Designing a nanobody against an HTH cro/C1-type domain-containing protein

The target is an HTH cro/C1-type domain-containing protein from Enterobacteriaceae: MTGYELRLWRKGMNWSSDRAAEELGVSLRTWKVYEKSEKVTRVVELATITLSLAAALPYFEHRKTSKERIVNRIQTLTGSAGLRGRQ

The starting binder is a nanobody, numbered sequentially along its chain: QVQLQESGGGLVQAGGSLRLSCAASEHDDSIMAFGWFRQAPGKEREFVAAIFARSGFAYYADSVKGRFTISRDNAKRTQYLQMSSLKPEDTAVYYCAAYELVVIYFTEDTVDYWGQGTQVTVSS

Every structure and every effect on binding described here comes from computation, not from experiment.

The first candidate makes the replacements S55R and Y59D in CDR2 and Y105F in CDR3. The binder's Ser55 hydrogen-bonds to the backbone of target Lys11, its Tyr59 rests against target Tyr4 and Leu8, and its Tyr105 meets target Glu5 and Ser80 while hydrogen-bonding to Glu45. The combination is computed to be strongly unfavorable. No reliable binding arrangement emerges, so contacts cannot explain the loss.

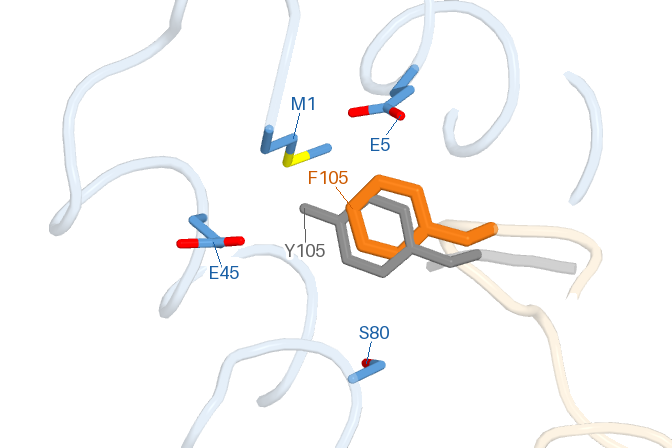
Y105F beside target Met1, Glu5, Glu45 and Ser80, with the old side chain gray, the new one orange and the target's residues blue. The close-ups each come from a single predicted structure, whose polar contacts are dashed; a bond that most other predictions lack is treated as absent in the text.

Next come F52Y, L101Y and Y105I. Binder Phe52, in CDR2, covers target Leu8, Lys11 and Gly12, while Leu101, in CDR3, lies against target Arg73, Thr76 and Leu77. This set is computed to be very unfavorable. Tyr52 keeps the same partners, but Tyr101 shifts to target Ala56 and Arg73, Ile105 finds no lasting partner, and binder Val102 loses its backbone hydrogen bond to target Ser52. The damage probably lies in CDR3.

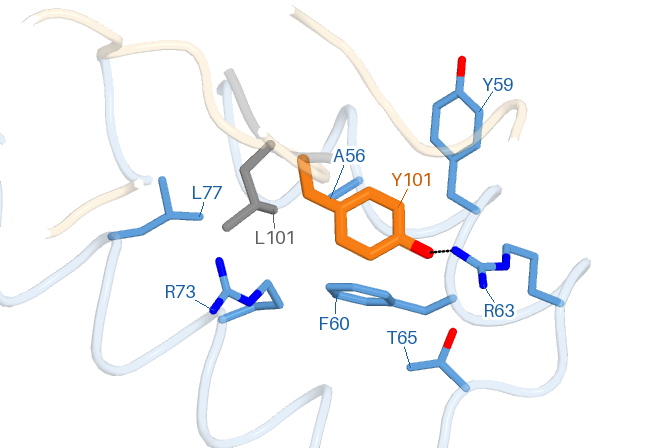
L101Y among target Ala56, Tyr59, Phe60, Arg73 and Leu77.

Another candidate combines F52L, F57T, Y105Q and D112S. Binder Phe57 shares target Leu8 and Lys11 with Phe52, and Asp112 in CDR3 forms a salt bridge with target Arg73. The result is computed to be unfavorable. Gln105 and Ser112 hydrogen-bond to target Glu5 and Arg73 respectively, but neither Leu52 nor Thr57 reaches Leu8. The smaller side chains plausibly leave that hydrophobic surface less covered.

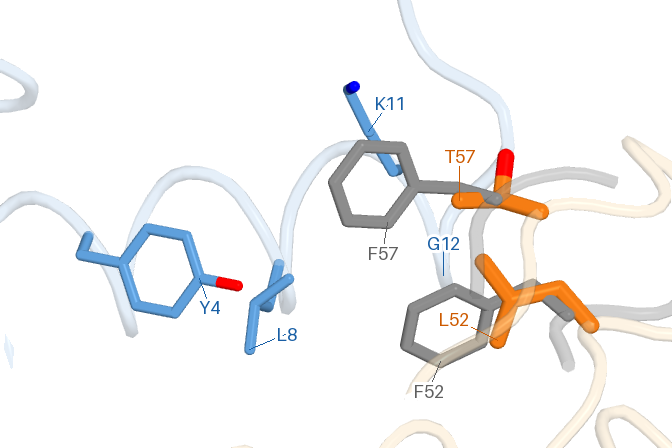
F52L and F57T near target Tyr4, Leu8, Lys11 and Gly12.

F57D, Y59L, Y105M and D109G replace three aromatic binder residues, which face target Leu8, Lys11 and Glu5 among others, and a CDR3 aspartate that grazes target Thr76. Together they are computed to be unfavorable. Asp57 gains a salt bridge to Lys11 but leaves Leu8, Leu59 keeps only Leu8, and Met105 and Gly109 hold nothing steadily. An exposed charge pair seems a poor trade for so much ring contact.

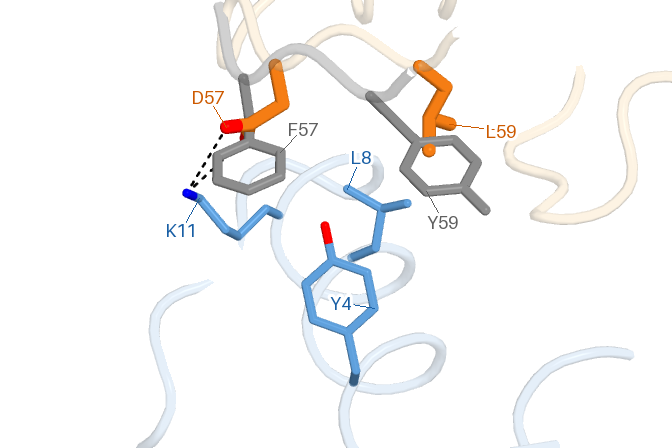
F57D and Y59L facing target Tyr4, Leu8 and Lys11.

I104L, D109W and D112Y all fall in CDR3, where Ile104 touches target Met1 and Trp9, Asp109 brushes Thr76 and Asp112 pairs with Arg73. Their effect is computed to be unfavorable. Leu104 keeps its partners and adds target Glu45, Trp109 still only skims Thr76, and Tyr112 leaves Arg73 for Arg69. The added bulk apparently finds little to bury.

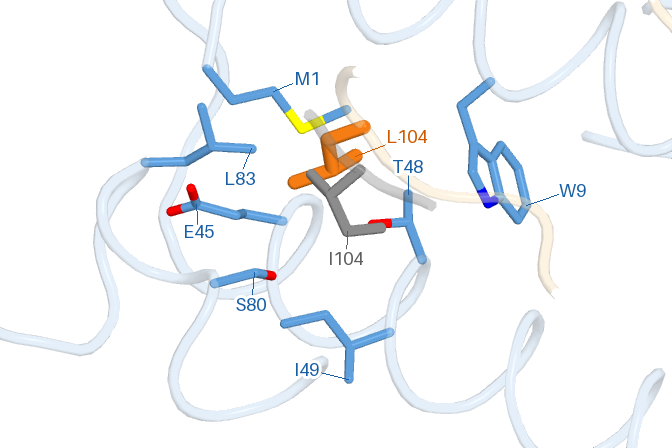
I104L with target Met1, Trp9, Glu45 and Ile49.

The next candidate carries D28N, Y99Q and I104P. Binder Asp28, in CDR1, makes a salt bridge with target Arg63, Tyr99 has no stable partner, and Ile104 lies on target Met1 and Trp9. The set is computed to be favorable and becomes the running best. Asn28 merely leans on Arg63, Gln99 stays unengaged, and Pro104 meets Met1 and Glu5. Hydrogen bonds from binder Ser30 to Arg63 and Tyr105 to Glu45 disappear, so contacts do not explain the gain. Proline may stiffen CDR3 usefully, though its effect is not isolated.

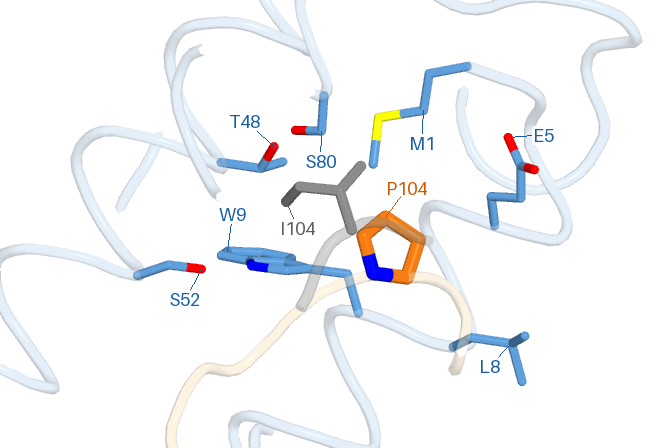
I104P near target Met1, Glu5, Leu8 and Trp9.

On that background come M32Q and A33T in CDR1, with V103P and D112N in CDR3. Binder Met32 rests on target Tyr59, Ala33 has no regular partner, Val103 grazes target Leu77, and Asp112 pairs with Arg73. These replacements are computed to be favorable, and all four enter the running best. Gln32 hydrogen-bonds to target Tyr59, Pro103 settles on Leu77, and Asn112 stays against Arg73 without the salt bridge, while Thr33 remains free. Binder Leu101 trades target Thr76 for Ala56 and Phe60, and Pro104 gains Ile49. The adjacent prolines may shape the loop for closer hydrophobic contact.

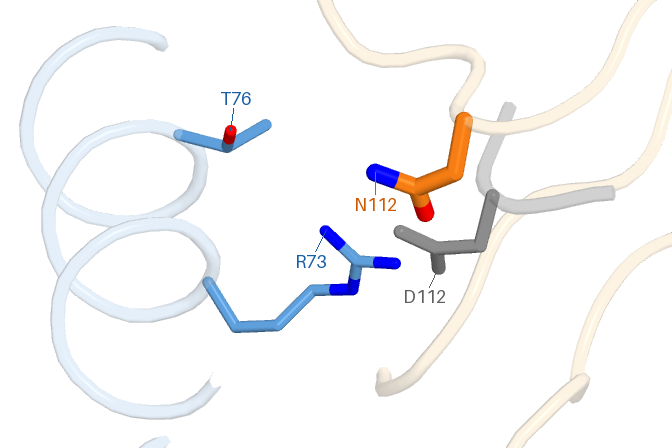
D112N beside target Arg73 and Thr76.

Y59F, L101F and N112D follow. The binder's Tyr59 now touches only target Leu8, Leu101 sits among target Ala56, Tyr59, Phe60 and Arg73, and Asn112 lies along Arg73. The candidate is computed to be unfavorable. Phe59 keeps Leu8 and Asp112 restores the salt bridge, but Phe101 loses target Tyr59 and Phe60. A flat ring probably fits this site less well than branched leucine.

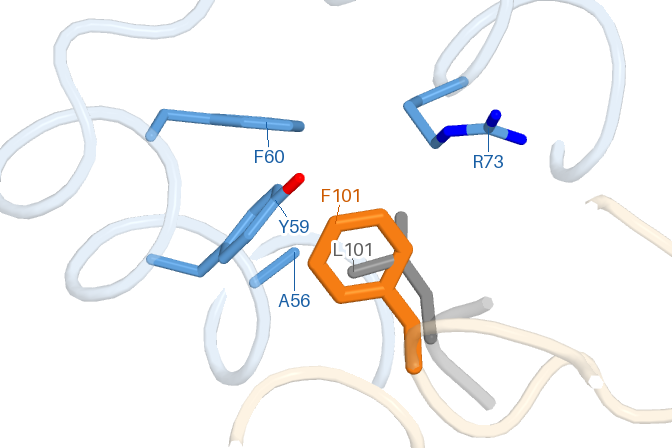
L101F among target Ala56, Tyr59, Phe60 and Arg73.

In the candidate with S30P, F57L, L101G and Y105D, the outgoing Ser30 touches target Tyr59, Phe57 touches Lys11, and Leu101 fills its site by Phe60. Binder Tyr105 now meets target Met1, Glu5 and Ser80 and again hydrogen-bonds to Glu45. The outcome is computed to be highly unfavorable, with no dependable model of the complex. Chemistry suggests that glycine empties the leucine's site and that aspartate is repelled by the glutamates.

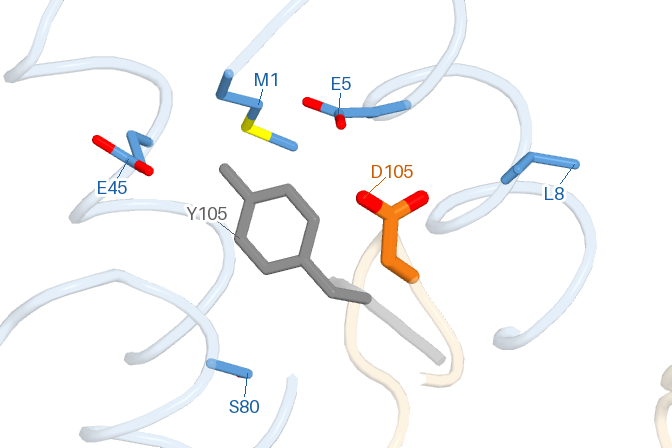
Y105D near target Met1, Glu5, Glu45 and Ser80.

S30D, R54K, L101P and Y113I revisit Ser30 and Leu101, both neighbors of target Tyr59. Binder Arg54, in CDR2, hydrogen-bonds to that tyrosine and touches target Asn14, while Tyr113, in CDR3, hydrogen-bonds to target Arg69 and Arg73. Computed together, they are strongly unfavorable. Asp30 gains a salt bridge to target Arg63, but Lys54 only brushes Asn14, Pro101 keeps only Tyr59, and Ile113 disengages. Binder Glu100 also loses its salt bridge to Arg73. Proline is likely too short to fill the leucine's place.

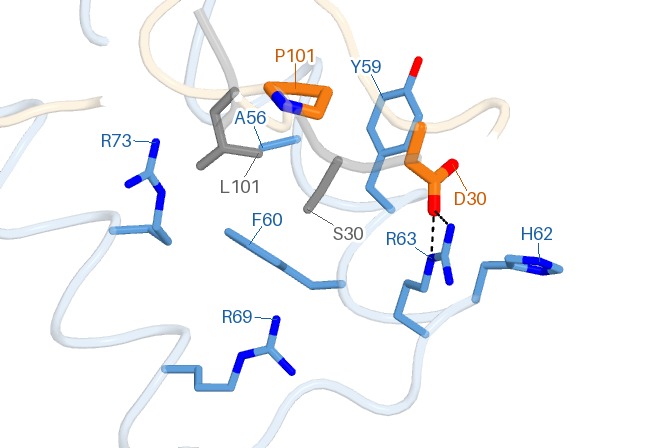
L101P and S30D with target Tyr59, Phe60, Arg63 and Arg73.

Another candidate joins F52K, F57I, L101P and T110A. The two binder phenylalanines flank target Lys11, Leu101 reaches target Phe60, and Thr110 in CDR3 lies against target Thr76 and Ser80. This too is computed to be very unfavorable. The binder cannot be placed with confidence, so it is only a guess that lysine beside Lys11 compounds the loss of hydrophobic surface.

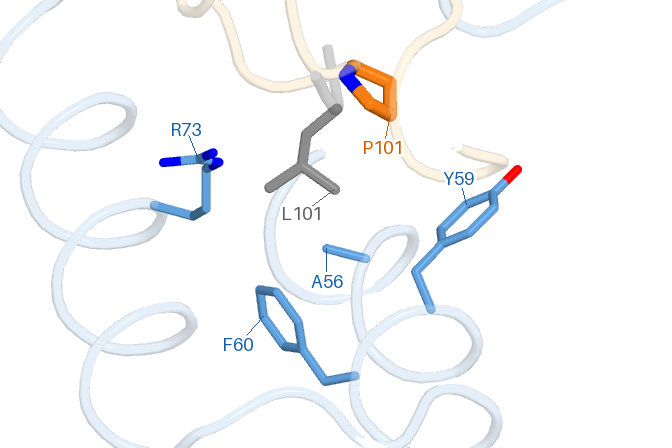
L101P, laid onto the earlier design's pose, with target Ala56, Tyr59, Phe60 and Arg73.

V102P, Y105G, T110E and N112D rework CDR3. Binder Val102 touches target Gly12 and Met13 and hydrogen-bonds through its backbone to Ser52; the other three face Glu45, Thr76 and Arg73 respectively. The change is computed to be severely unfavorable. The binder shifts, Pro102 moves to target Ala55, Ala56 and Tyr59, and Gly105 holds nothing, although Glu110 and Asp112 pair with Arg73 and Arg69. Proline lacks a backbone NH, which may cost the loop its anchor at Ser52.

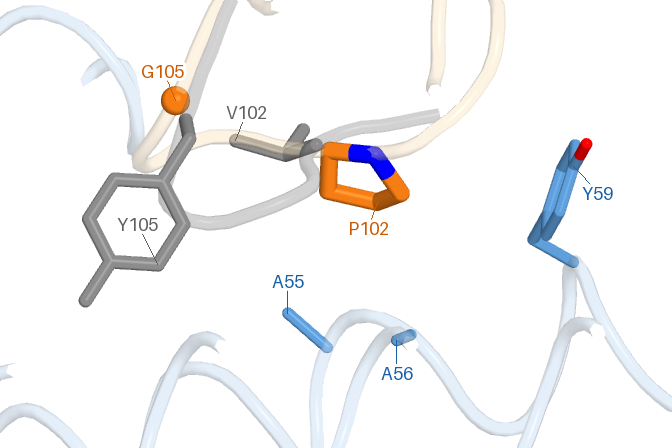
V102P and Y105G near target Ala55, Ala56 and Tyr59, with the old binder laid onto the new pose.

Consider N28T, F52Y, T110S and N112G. Binder Asn28 now just grazes target Arg69, Phe52 covers Leu8, Lys11 and Gly12, Thr110 meets Thr76 and Ser80, and Asn112 meets Arg73. The four are computed to be markedly unfavorable. Tyr52 hydrogen-bonds to the Leu8 backbone instead of resting on that residue, Thr28 disengages, Ser110 makes only glancing contact, and Gly112 bonds to Arg69 through its backbone. Binder Pro103 leaves Leu77 and Tyr113 loses its bond to Arg73, suggesting that trimming these side chains loosens CDR3.

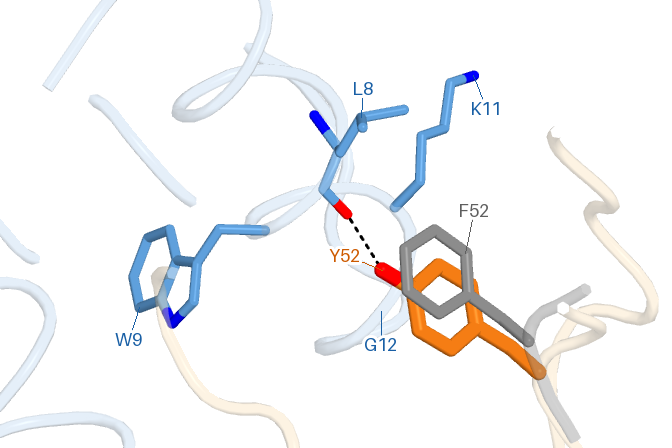
F52Y beside target Leu8, Trp9, Lys11 and Gly12.

D29S, F57M and Y105H replace a CDR1 aspartate that brushes target Tyr59, the ring on target Lys11, and the tyrosine bonded to target Glu45. Their sum is computed to be unfavorable. Ser29 is unengaged, Met57 keeps Lys11, and His105 hydrogen-bonds to both Glu5 and Glu45. Yet target Ser80 loses both residue 105 and Thr110 of the binder, and Pro103 leaves Leu77. Hydrogen bonding alone apparently cannot stand in for tyrosine's fit.

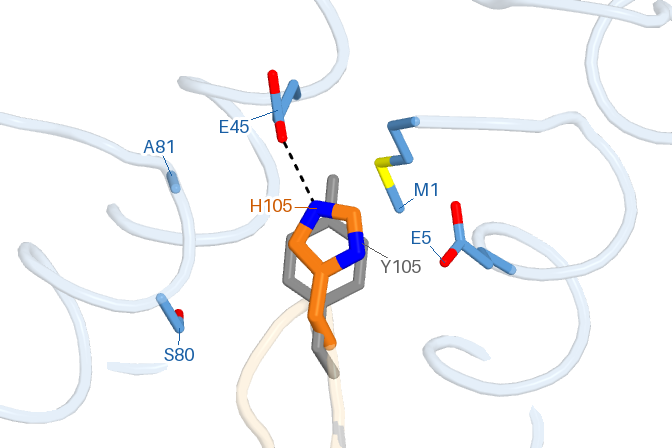
Y105H with target Met1, Glu5, Glu45 and Ser80.

With D29Y, S30Q and N112Y, larger side chains replace binder Asp29 and Ser30, both by target Tyr59, and Asn112, by target Arg73. The effect is computed to be unfavorable. Tyr29 and Gln30 both lie against target Tyr59, and Tyr112 spans Arg73 and Thr76, but binder Tyr113 loses its hydrogen bond to Arg73. The new ring may crowd its neighbor.

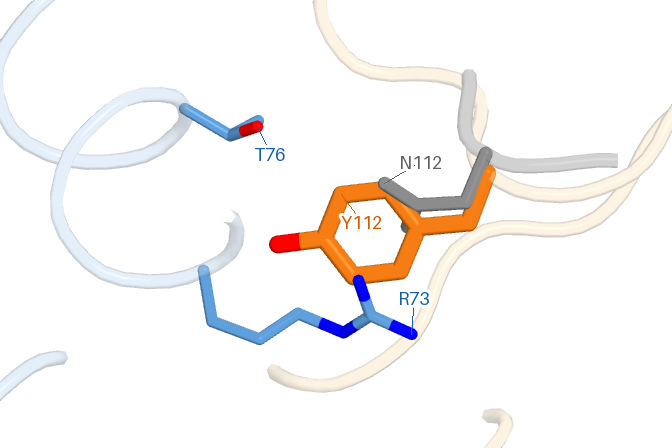
N112Y beside target Arg73 and Thr76.

S30D, F52I and L101Y alter binder residues that touch target Tyr59, Leu8 and the Phe60 site respectively. A large unfavorable effect is computed. Asp30 forms salt bridges with target Arg63 and Arg69, but Ile52 loses Leu8, and Tyr101 loses Ala56 and Phe60. Again, new charge pairs seem unable to repay lost hydrophobic fit.

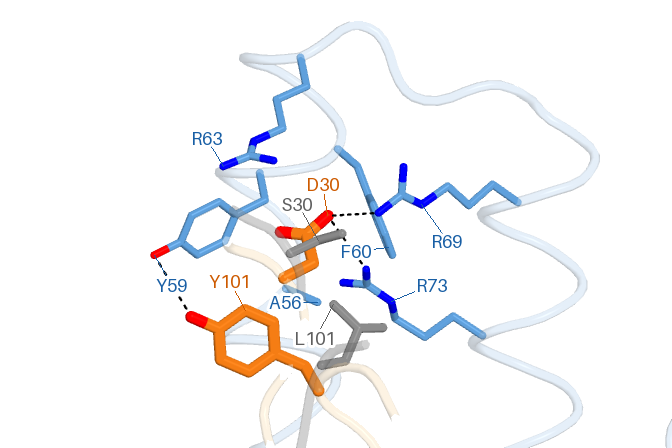
L101Y and S30D with target Tyr59, Phe60, Arg63, Arg69 and Arg73.

Y59W, Y105F and N112Y change the binder's partners for target Leu8, Glu45 and Arg73. This candidate is computed to be strongly unfavorable. Trp59 keeps Leu8, Tyr112 covers Arg73 and Thr76, and Phe105 keeps Met1, Glu5 and Ser80 but has no hydroxyl for Glu45. That acid may be left poorly satisfied, though the contacts hardly explain so large a drop.

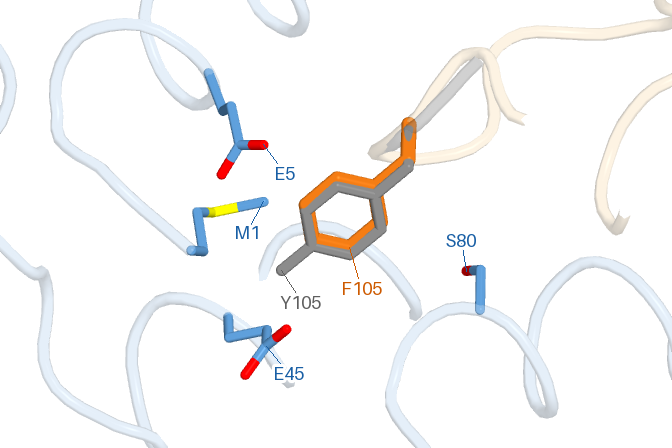
Y105F with target Met1, Glu5, Glu45 and Ser80.

S30G, E100Q and N112S act on binder Ser30, against target Tyr59, on Glu100, which bridges to target Arg69 and Arg73 from CDR3, and on Asn112, against Arg73. They are computed to be very unfavorable. Gly30 and Gln100 only skim their partners, Ser112 has none, and binder Tyr113 loses Arg73. Removing the negative charge between the arginines is a likely cause.

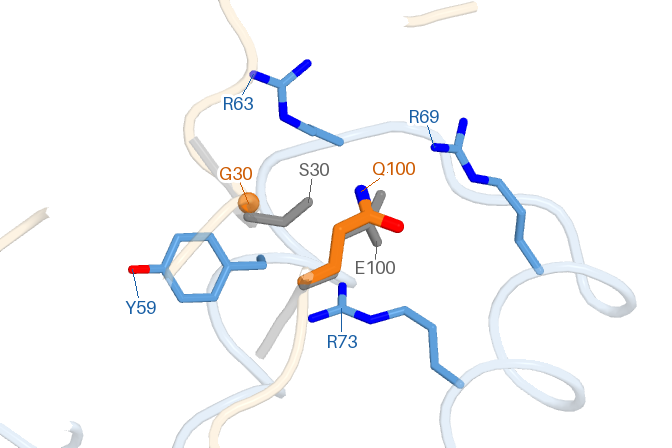
E100Q and S30G with target Tyr59, Arg63, Arg69 and Arg73.

The best design overall carries D28N, M32Q, A33T, Y99Q, V103P, I104P and D112N. It is computed to be far more favorable than the start, with a confidently predicted interface: QVQLQESGGGLVQAGGSLRLSCAASEHNDSIQTFGWFRQAPGKEREFVAAIFARSGFAYYADSVKGRFTISRDNAKRTQYLQMSSLKPEDTAVYYCAAQELVPPYFTEDTVNYWGQGTQVTVSS

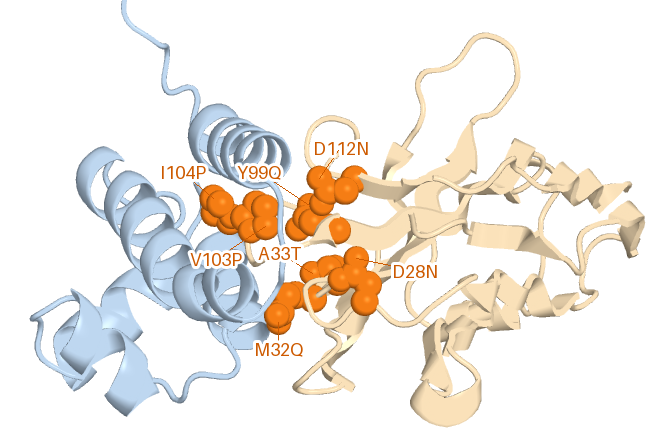
The final complex, with the target pale blue, the binder pale orange and the side chains that differ from the start as orange spheres.

Since replacements always came in groups, the preferences at single positions are inferences. The predictions favor a compact, largely hydrophobic CDR3: Leu101 by target Ala56, Tyr59 and Phe60, Val102 with its backbone bonded to target Ser52, prolines at 103 and 104 against target Leu77, Met1 and Ile49, and Tyr105 offering both a ring and a hydroxyl near target Glu45. Target Arg69 and Arg73 are best met by acidic Glu100 and the hydroxyl of Tyr113, with modest polar residues, Thr110 and Asn112, alongside. In CDR2 the predictions favor aromatic Phe52, Phe57 and Tyr59 over target Leu8, Lys11 and Gly12, while the binder's Arg54 and Gln32 hydrogen-bond to the target's Tyr59.

The predictions argue against rings, glycine or proline at binder position 101, proline at 102, neutralizing Glu100, replacing Tyr105, shrinking the CDR2 aromatics or putting a bulky ring at 112. They also disfavor buying extra salt bridges at the cost of hydrophobic fit.